# Changing a nanobody against a phage protein

The target is a phage protein, with this sequence: MTSAIKISEKDKVFQIATEAGWVERTGMQVTIDEIGFAIYPERTLTQVFLHVNEISSGASLLNYPINLIDFLDVTTRNTAIEFYKDKVIPLIQKKIEANGLDKFRKEVEKAKSYMLEKYGERPKIKDFEEELK

The starting binder is a nanobody, numbered sequentially along its chain: QVQLVESGGGLVQAGGSLRLSCAASGFFLSFWAMYWYRQAPGKEREWVAAIDGFDGSTEYADSVKGRFTISRDNAKNTVYLQMNSLKPEDTAVYYCYVFLRRGYWGQGTQVTVSA

Folding the sequences together gives this model.
């Protein structure tokens, strides 16, 4: 049985937890086994990173460094989706599968409790797509 | 106020071991992915190891698999890189990295492996 994977049609606004509290980011939502993940880029002086956070907790899952040569062909939303399917989503699936979905969900609940304790309640986020209508 | 300070580098003979430390301040390590990178003279900074923020699972670059181990101690707010079976090609400045509201790098610690 393969994992159920859903990729959002449009970029969405997410809140992630940081040392400065809750911060908004714009990126792509990917849902795997009913768990939401935000994928969003960051450019540094030397590299491009794709950052993945688990949406319900806002916690960081992984930070994928992009090889510039591999990224040269990523010029549209469709090529970005194909890159994510090829390079990033399998890494997320590997992390879920490493200890099993049930244990992963328990870690998500721990992360939610931790983020609430350390940073307070996450401010409500409006649906970005609704704001464009 | 986020700071990452690497230590534990030095000169070591091929086949030897070193343990690097990355002391973090200005945030708590729990539930944040942490990374080790390295940069050899004349080369781009390259990824070495990662420890994720959820269940602490680890990943390694192919060139170091089986020789290096990343770990962390949340009570000390410190990430470690245990480097075994060191080779001259492991010679580099080693950096720790975290992404919070932005990316933060440490100042680096030099590792030199002599033949």
């Amino acid at each position: 049985m393969t994992s159920a994977i859903k990729i959002s049609e449009k970029d969405k606004v997410f809140q992630i937890a940081t040392e400065a509290g809750w911060v908004e980011r714009t990126g792509m939502q990917v849902t795997i086994d009913e768990i939401g993940f935000a994928i969003y880029p960051e450019r540094t002086l030397t590299q491009v990173f794709l950052h993945v956070n688990e949406i319900s907790s806002g916690a960081s899952l992984l930070n994928y460094p992009i090889n510039l040569i591999d990224f040269l062909d990523v010029t549209t939303r469709n090529t970005a989706i194909e890159f994510y399917k090829d390079k990033v989503i399998p890494l997320i699936q590997k992390k879920i599968e490493a200890n099993g979905l049930d244990k992963f969900r328990k870690e998500v609940e721990k992360a939610k409790s931790y983020m609430l304790e350390k940073y307070g309640e996450r401010p409500k986020i409006k649906d970005f797509e609704e704001e464009l209508k | 106020q986020v700071q990452l300070v690497e230590s534990g580098g030095g000169l070591v003979q091929a086949g030897g071991s070193l343990r690097l430390s990355c002391a973090a301040s200005g945030f708590f390590l729990s539930f944040w992915a942490m990374y080790w990178y390295r940069q050899a003279p004349g080369k781009e900074r390259e990824w070495v190891a990662a420890i994720d923020g959820f269940d602490g699972s680890t990943e390694y670059a192919d060139s170091v698999k089986g020789r290096f181990t990343i770990s962390r101690d949340n009570a000390k707010n410190t990430v470690y890189l245990q480097m075994n079976s060191l080779k001259p090609e492991d010679t580099a400045v080693y950096y720790c990295y975290v992404f919070l509201r932005r990316g933060y790098w440490g100042q680096g610690t030099q590792v030199t492996v002599s033949a």

All structures and binding outcomes here come from computation, not measurement.

## G53V

Should I expect G53V to boost binding, given that the binder's G53, in CDR2, has no steady contact with the target?

No, expect a large decline in predicted binding. The variant cannot be placed reliably on the target, so the starting design remains the incumbent. Glycine may permit a backbone shape or a close approach that branched valine prevents.

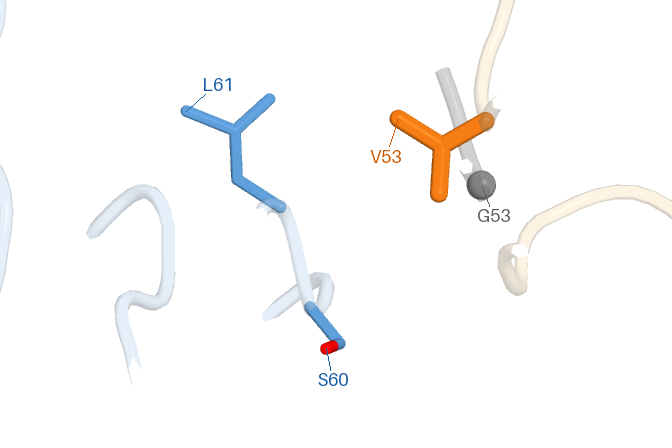
G53V near target S60 and L61, with the old side chain gray, the new one orange and target residues blue. Throughout, dashed lines are the polar contacts of just the one model drawn; the text counts only contacts that most of the models share.

## A33S

Is A33S a gain-of-affinity substitution? The binder's A33, in CDR1, only grazes target S60, L61, L62 and N63.

No, predicted affinity falls sharply, and the incumbent stays. No trustworthy binding arrangement emerges. Perhaps this spot beside the target's strand accommodates a methyl group more easily than a hydroxyl that needs a partner.

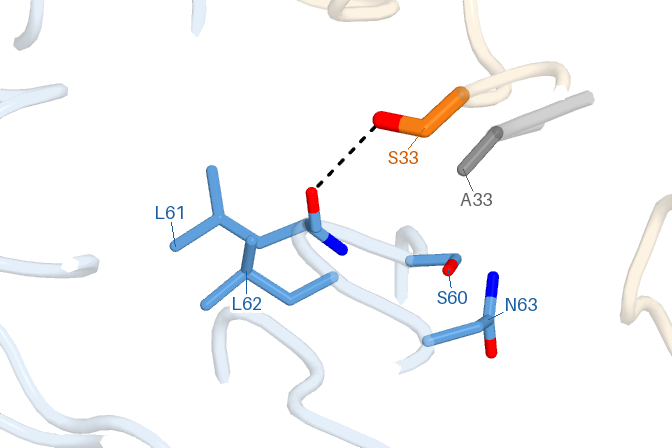
A33S beside target S60, L61, L62 and N63.

## S57T

The binder's S57, in CDR2, hydrogen-bonds to target K95. Is my colleague right that the S57T variant binds more poorly than the incumbent?

No, it is predicted to bind more strongly and becomes the incumbent. T57 rests against target A98 instead of bonding to K95. Threonine keeps a hydroxyl and adds a methyl group, which probably suits this small nonpolar patch on a helix.

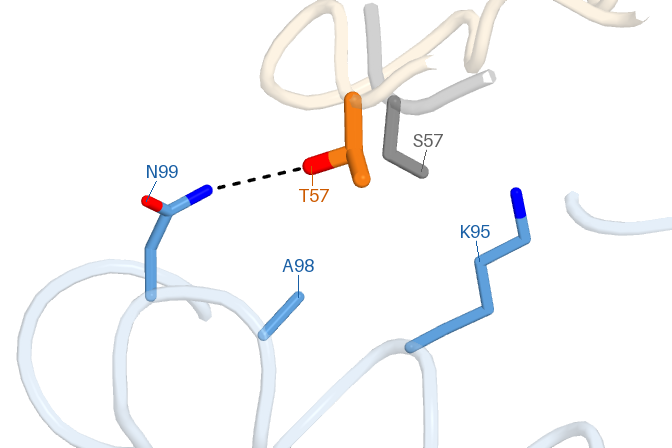
S57T with target K95, A98 and N99.

## F99W

Could you tell me whether F99W damages the interface? The binder's F99, in CDR3, lies against target Y40, E42 and H51.

Yes, predicted binding suffers, so F99 stays. Tryptophan keeps those neighbors, reaches target N63 and hydrogen-bonds to target Y40. These added contacts do not explain the decline, though the larger ring may fit less comfortably against the strands.

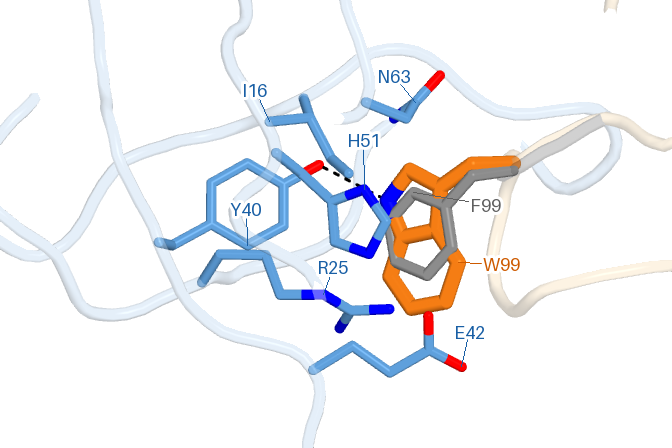
F99W among target Y40, E42, H51 and N63.

## D55G

Where does D55G land relative to the incumbent? The binder's D55, in CDR2, hydrogen-bonds to target N99 and presses against target E107.

Far above it in predicted binding, and the change is carried forward. G55 merely brushes those residues, but the backbone of binder F54 now bonds to target N99, and binder W32 bonds to the backbone of target A17. Binder S30 loses contact with target Y114. Glycine probably gives the loop room and flexibility to settle, while removing a negative charge beside E107.

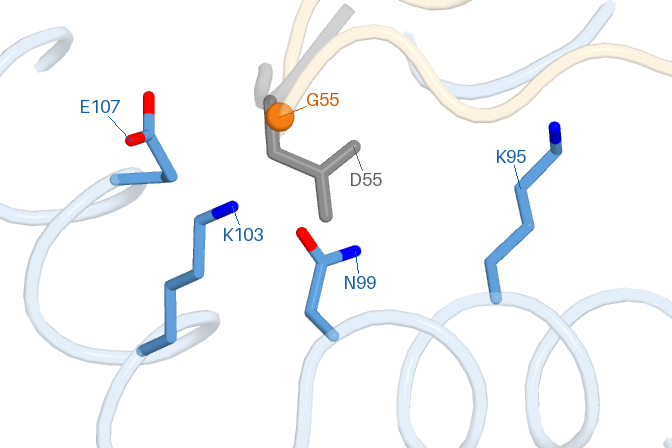
D55G near target K95, N99, K103 and E107.

## G55R and Y97F

How would you rate G55R with Y97F for affinity: positive, negative or null? The binder's G55 skims target N99 and E107, while its Y97, in CDR3, leans on target F49.

Strongly negative, by prediction, and neither change is kept. The variant finds no dependable position on the target. Arginine might crowd the loop despite the acidic E107 nearby, or the tyrosine hydroxyl might matter; the pair cannot distinguish these possibilities.

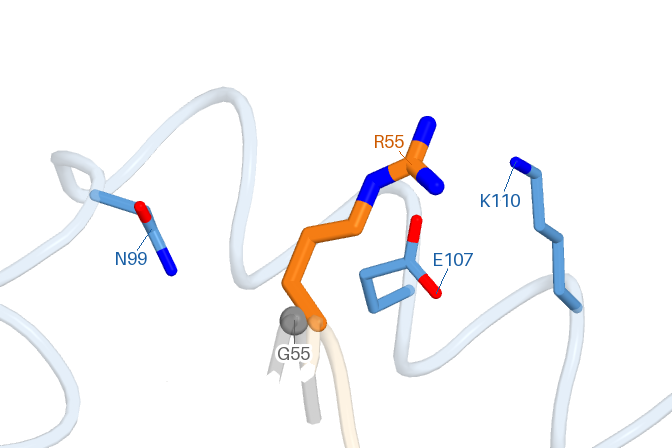
G55R near target N99, E107 and K110.

## F54K and Y97M

Should I expect F54K with Y97M to boost binding? The binder's F54, in CDR2, nestles among target E54, A59, L61, F104, E107 and V108, with its backbone bonded to N99. Binder Y97 meets target F49.

No, expect a steep drop in modelled binding, leaving the incumbent in place. How this variant would bind is unresolved. Lysine seems ill suited to a largely nonpolar pocket, even one with acidic neighbors, but losing the ring at binder position 97 may also contribute.

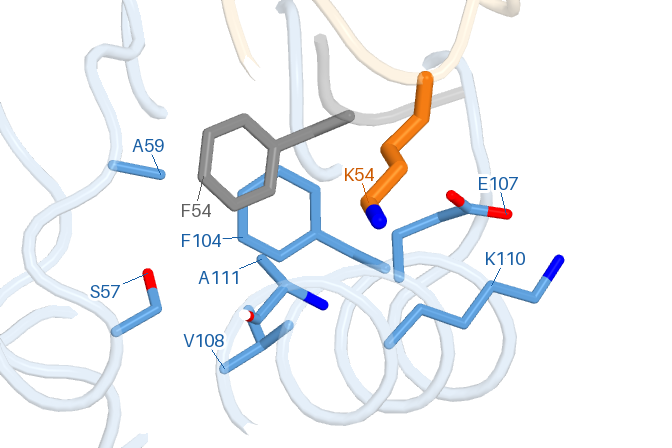
F54K, with the variant laid onto the earlier design's pose, among target A59, F104, E107 and V108.

## A33S with T57 and G55

Is A33S a gain-of-affinity substitution in a binder that now carries T57 and G55? Its A33 still sits lightly against target S60 through N63.

No, it reduces predicted affinity, and alanine is retained. This time serine hydrogen-bonds to the backbone of target L61, but the bonds from binder W32 to target A17 and binder F54 to target N99 disappear. Accommodating the hydroxyl may disturb the surrounding fit, consistent with the earlier A33S result.

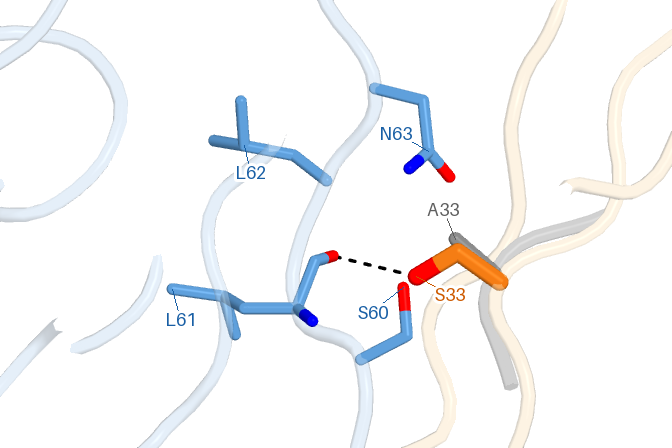
A33S alongside target S60, L61, L62 and N63.

## F31G and L100Y

The binder's F31, in CDR1, covers target K110, A111, Y114 and M115, and its L100, in CDR3, touches target E19. Is it true, as my colleague thinks, that F31G with L100Y binds more poorly than the incumbent?

Yes, predicted binding is much weaker, and both changes are dropped. No credible complex emerges. Removing a ring from the target's helix plausibly costs nonpolar contact, though the bulkier tyrosine could share responsibility.

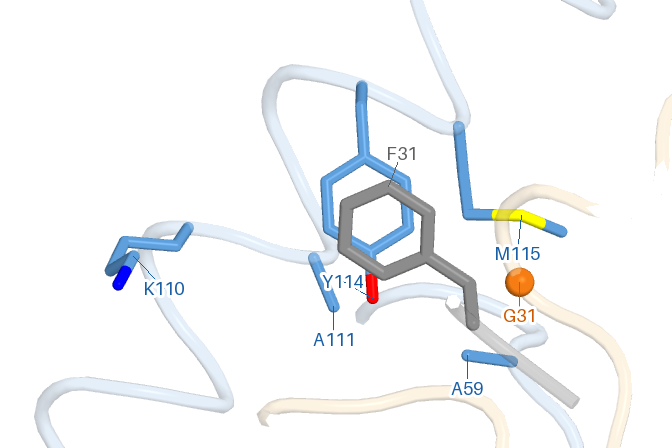
F31G facing target K110, A111, Y114 and M115.

## D52E

Would you be able to tell me whether D52E damages the interface? The binder's D52, in CDR2, lies against target K95 and forms a salt bridge with it.

Yes, predicted binding suffers badly, so D52 stays. Glutamate loses the bridge and only grazes target L61 and L62. Binder G53 gains a backbone bond with target L61, but binder F31 leaves target M115, and binder T57 loses a hydrogen bond it has with target N99 in the incumbent. The charge is unchanged, so the extra length probably misplaces the carboxylate.

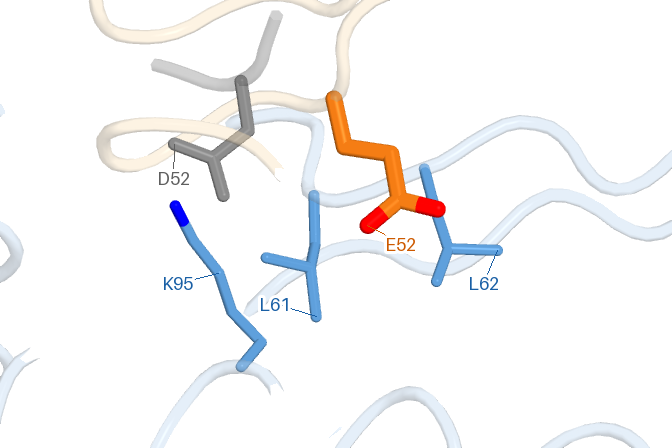
D52E with target L61, L62 and K95.

## Y97D and R101G

Where does Y97D with R101G land relative to the incumbent? Binder Y97 rests on target F49. Binder R101, in CDR3, contacts target T18 and hydrogen-bonds through its backbone to target E19 and R25.

Far below it in predicted binding, and the incumbent stands. The binder shifts, and neither new residue holds a steady contact. Binder W32 loses its bond to target A17 and its contact with T18, while binder F31 loses target M115. Aspartate is a poor partner for an aromatic ring, and glycine may loosen CDR3, but their effects cannot be separated.

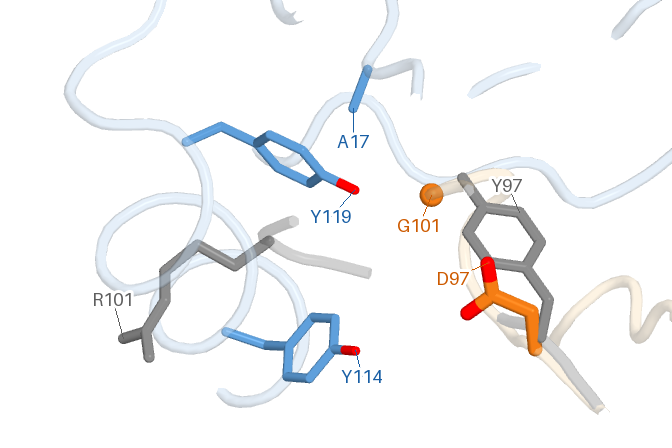
R101G and Y97D, with the old binder laid onto the new pose, and target A17, Y114 and Y119.

## L100R

Would you rate L100R as positive, negative or null for affinity? The binder's L100 sits against target E19.

Negative, the prediction says, so leucine stays. Arginine forms a salt bridge with E19, and CDR1 contacts rearrange. Binder S30 reaches target Y114, binder F31 makes a backbone bond with target S60, and binder W32 meets target I16. However, W32 loses its contact and bond with target A17, and F31 loses target M115. The new bridge apparently does not repay those losses.

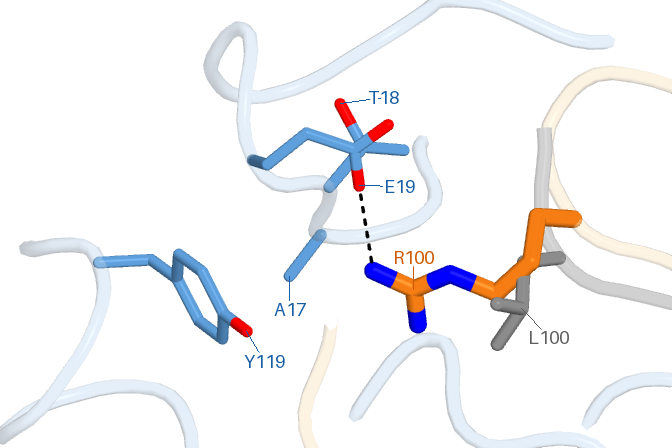
L100R near target A17, T18, E19 and Y119.

## F31Q and F54N

Should I expect F31Q with F54N to boost binding? Binder F31 lies along the target helix bearing A111, Y114 and M115, and binder F54 occupies the pocket around target L61, F104 and V108.

No, expect a large decline in predicted binding; neither change is adopted. The variant's placement is uncertain. Polar amides probably cannot replace rings on these largely nonpolar surfaces, although neither change is tested alone.

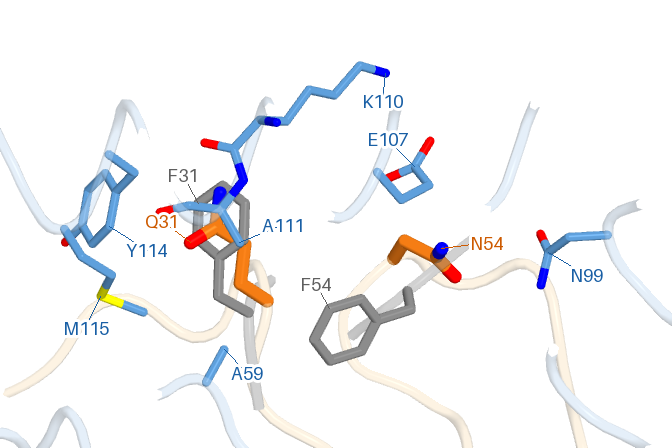
F54N and F31Q, with the variant laid onto the earlier design's pose, near target A59, E107, A111, Y114 and M115.

## Y35F

Is Y35F a gain-of-affinity substitution? The binder's Y35, in CDR1, rests against target N63 and hydrogen-bonds to both its side chain and its backbone.

No, predicted affinity drops greatly, and tyrosine is kept. Phenylalanine contacts target L62 and N63 but makes neither bond. Since only the hydroxyl is removed, those bonds are probably an important anchor.

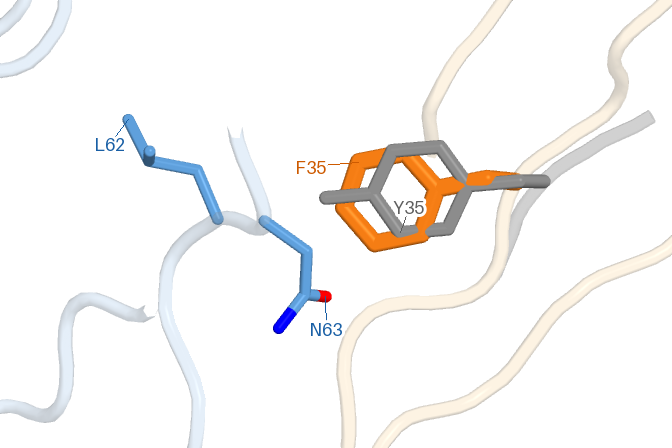
Y35F beside target L62 and N63.

## S30R and R101S

The binder's S30, in CDR1, has no steady target contact, while its R101 touches target T18 and bonds through its backbone to target E19 and R25. My colleague thinks S30R with R101S binds more poorly than the incumbent; what is your opinion?

It is actually predicted to bind more strongly, and it becomes the incumbent. R30 forms a salt bridge with target E107, though it also approaches the like-charged target K110. S101 preserves the T18 contact and both backbone bonds, and adds a hydrogen bond to E19. Binder D52 loses its packing against target K95 but keeps the salt bridge, and binder F54 loses its bond to target N99. Either change, or both, could account for the gain.

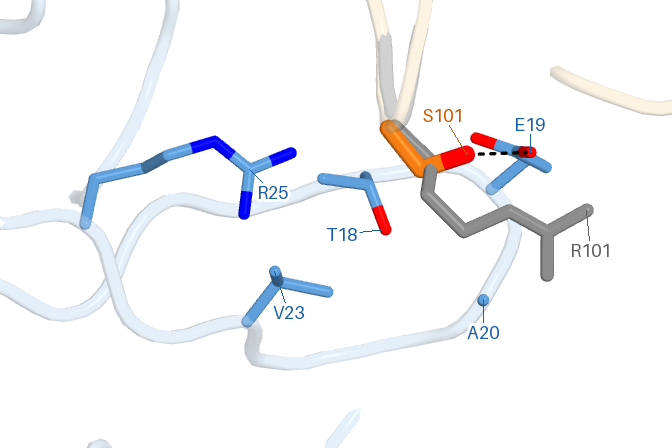
R101S with target T18, E19 and R25.

## The resulting design

The best design overall carries S30R, D55G, S57T and R101S. It has a confidently modelled interface and is predicted to bind far better than the starting nanobody.

Its sequence is: QVQLVESGGGLVQAGGSLRLSCAASGFFLRFWAMYWYRQAPGKEREWVAAIDGFGGTTEYADSVKGRFTISRDNAKNTVYLQMNSLKPEDTAVYYCYVFLSRGYWGQGTQVTVSA

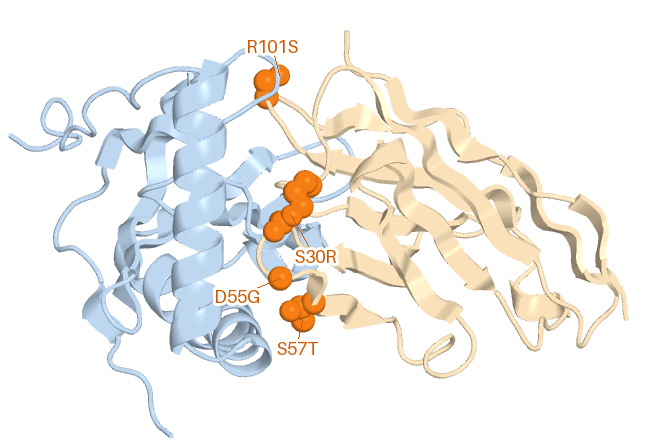
The whole final complex, with the target pale blue, the binder pale orange and side chains that differ from the start shown as orange spheres.

## What does this target want from a binder?

The predictions favor an aromatic core: binder F31 on the target helix around A111 and Y114, F54 in the pocket by target L61, F104 and V108, and Y97 against target F49. Every replacement of these rings fares badly, though always alongside another change. Binder W32, never varied, spans target A17, T18, S60, Y114 and M115. At binder position 99, phenylalanine is preferred to tryptophan.

Favored polar contacts are precise: the hydroxyl of binder Y35 for target N63, and the short acid of binder D52 for target K95. Binder R30 and S101 are favored as a pair, meeting target E107 and E19 respectively.

Elsewhere in the binder, the predictions favor alanine at 33, glycine at 53 and 55, threonine at 57 and leucine at 100. They argue against enlarging the small residues at 33 and 53, placing aspartate at 55 beside target E107, or adding a hydrogen bond or salt bridge at the expense of neighboring contacts.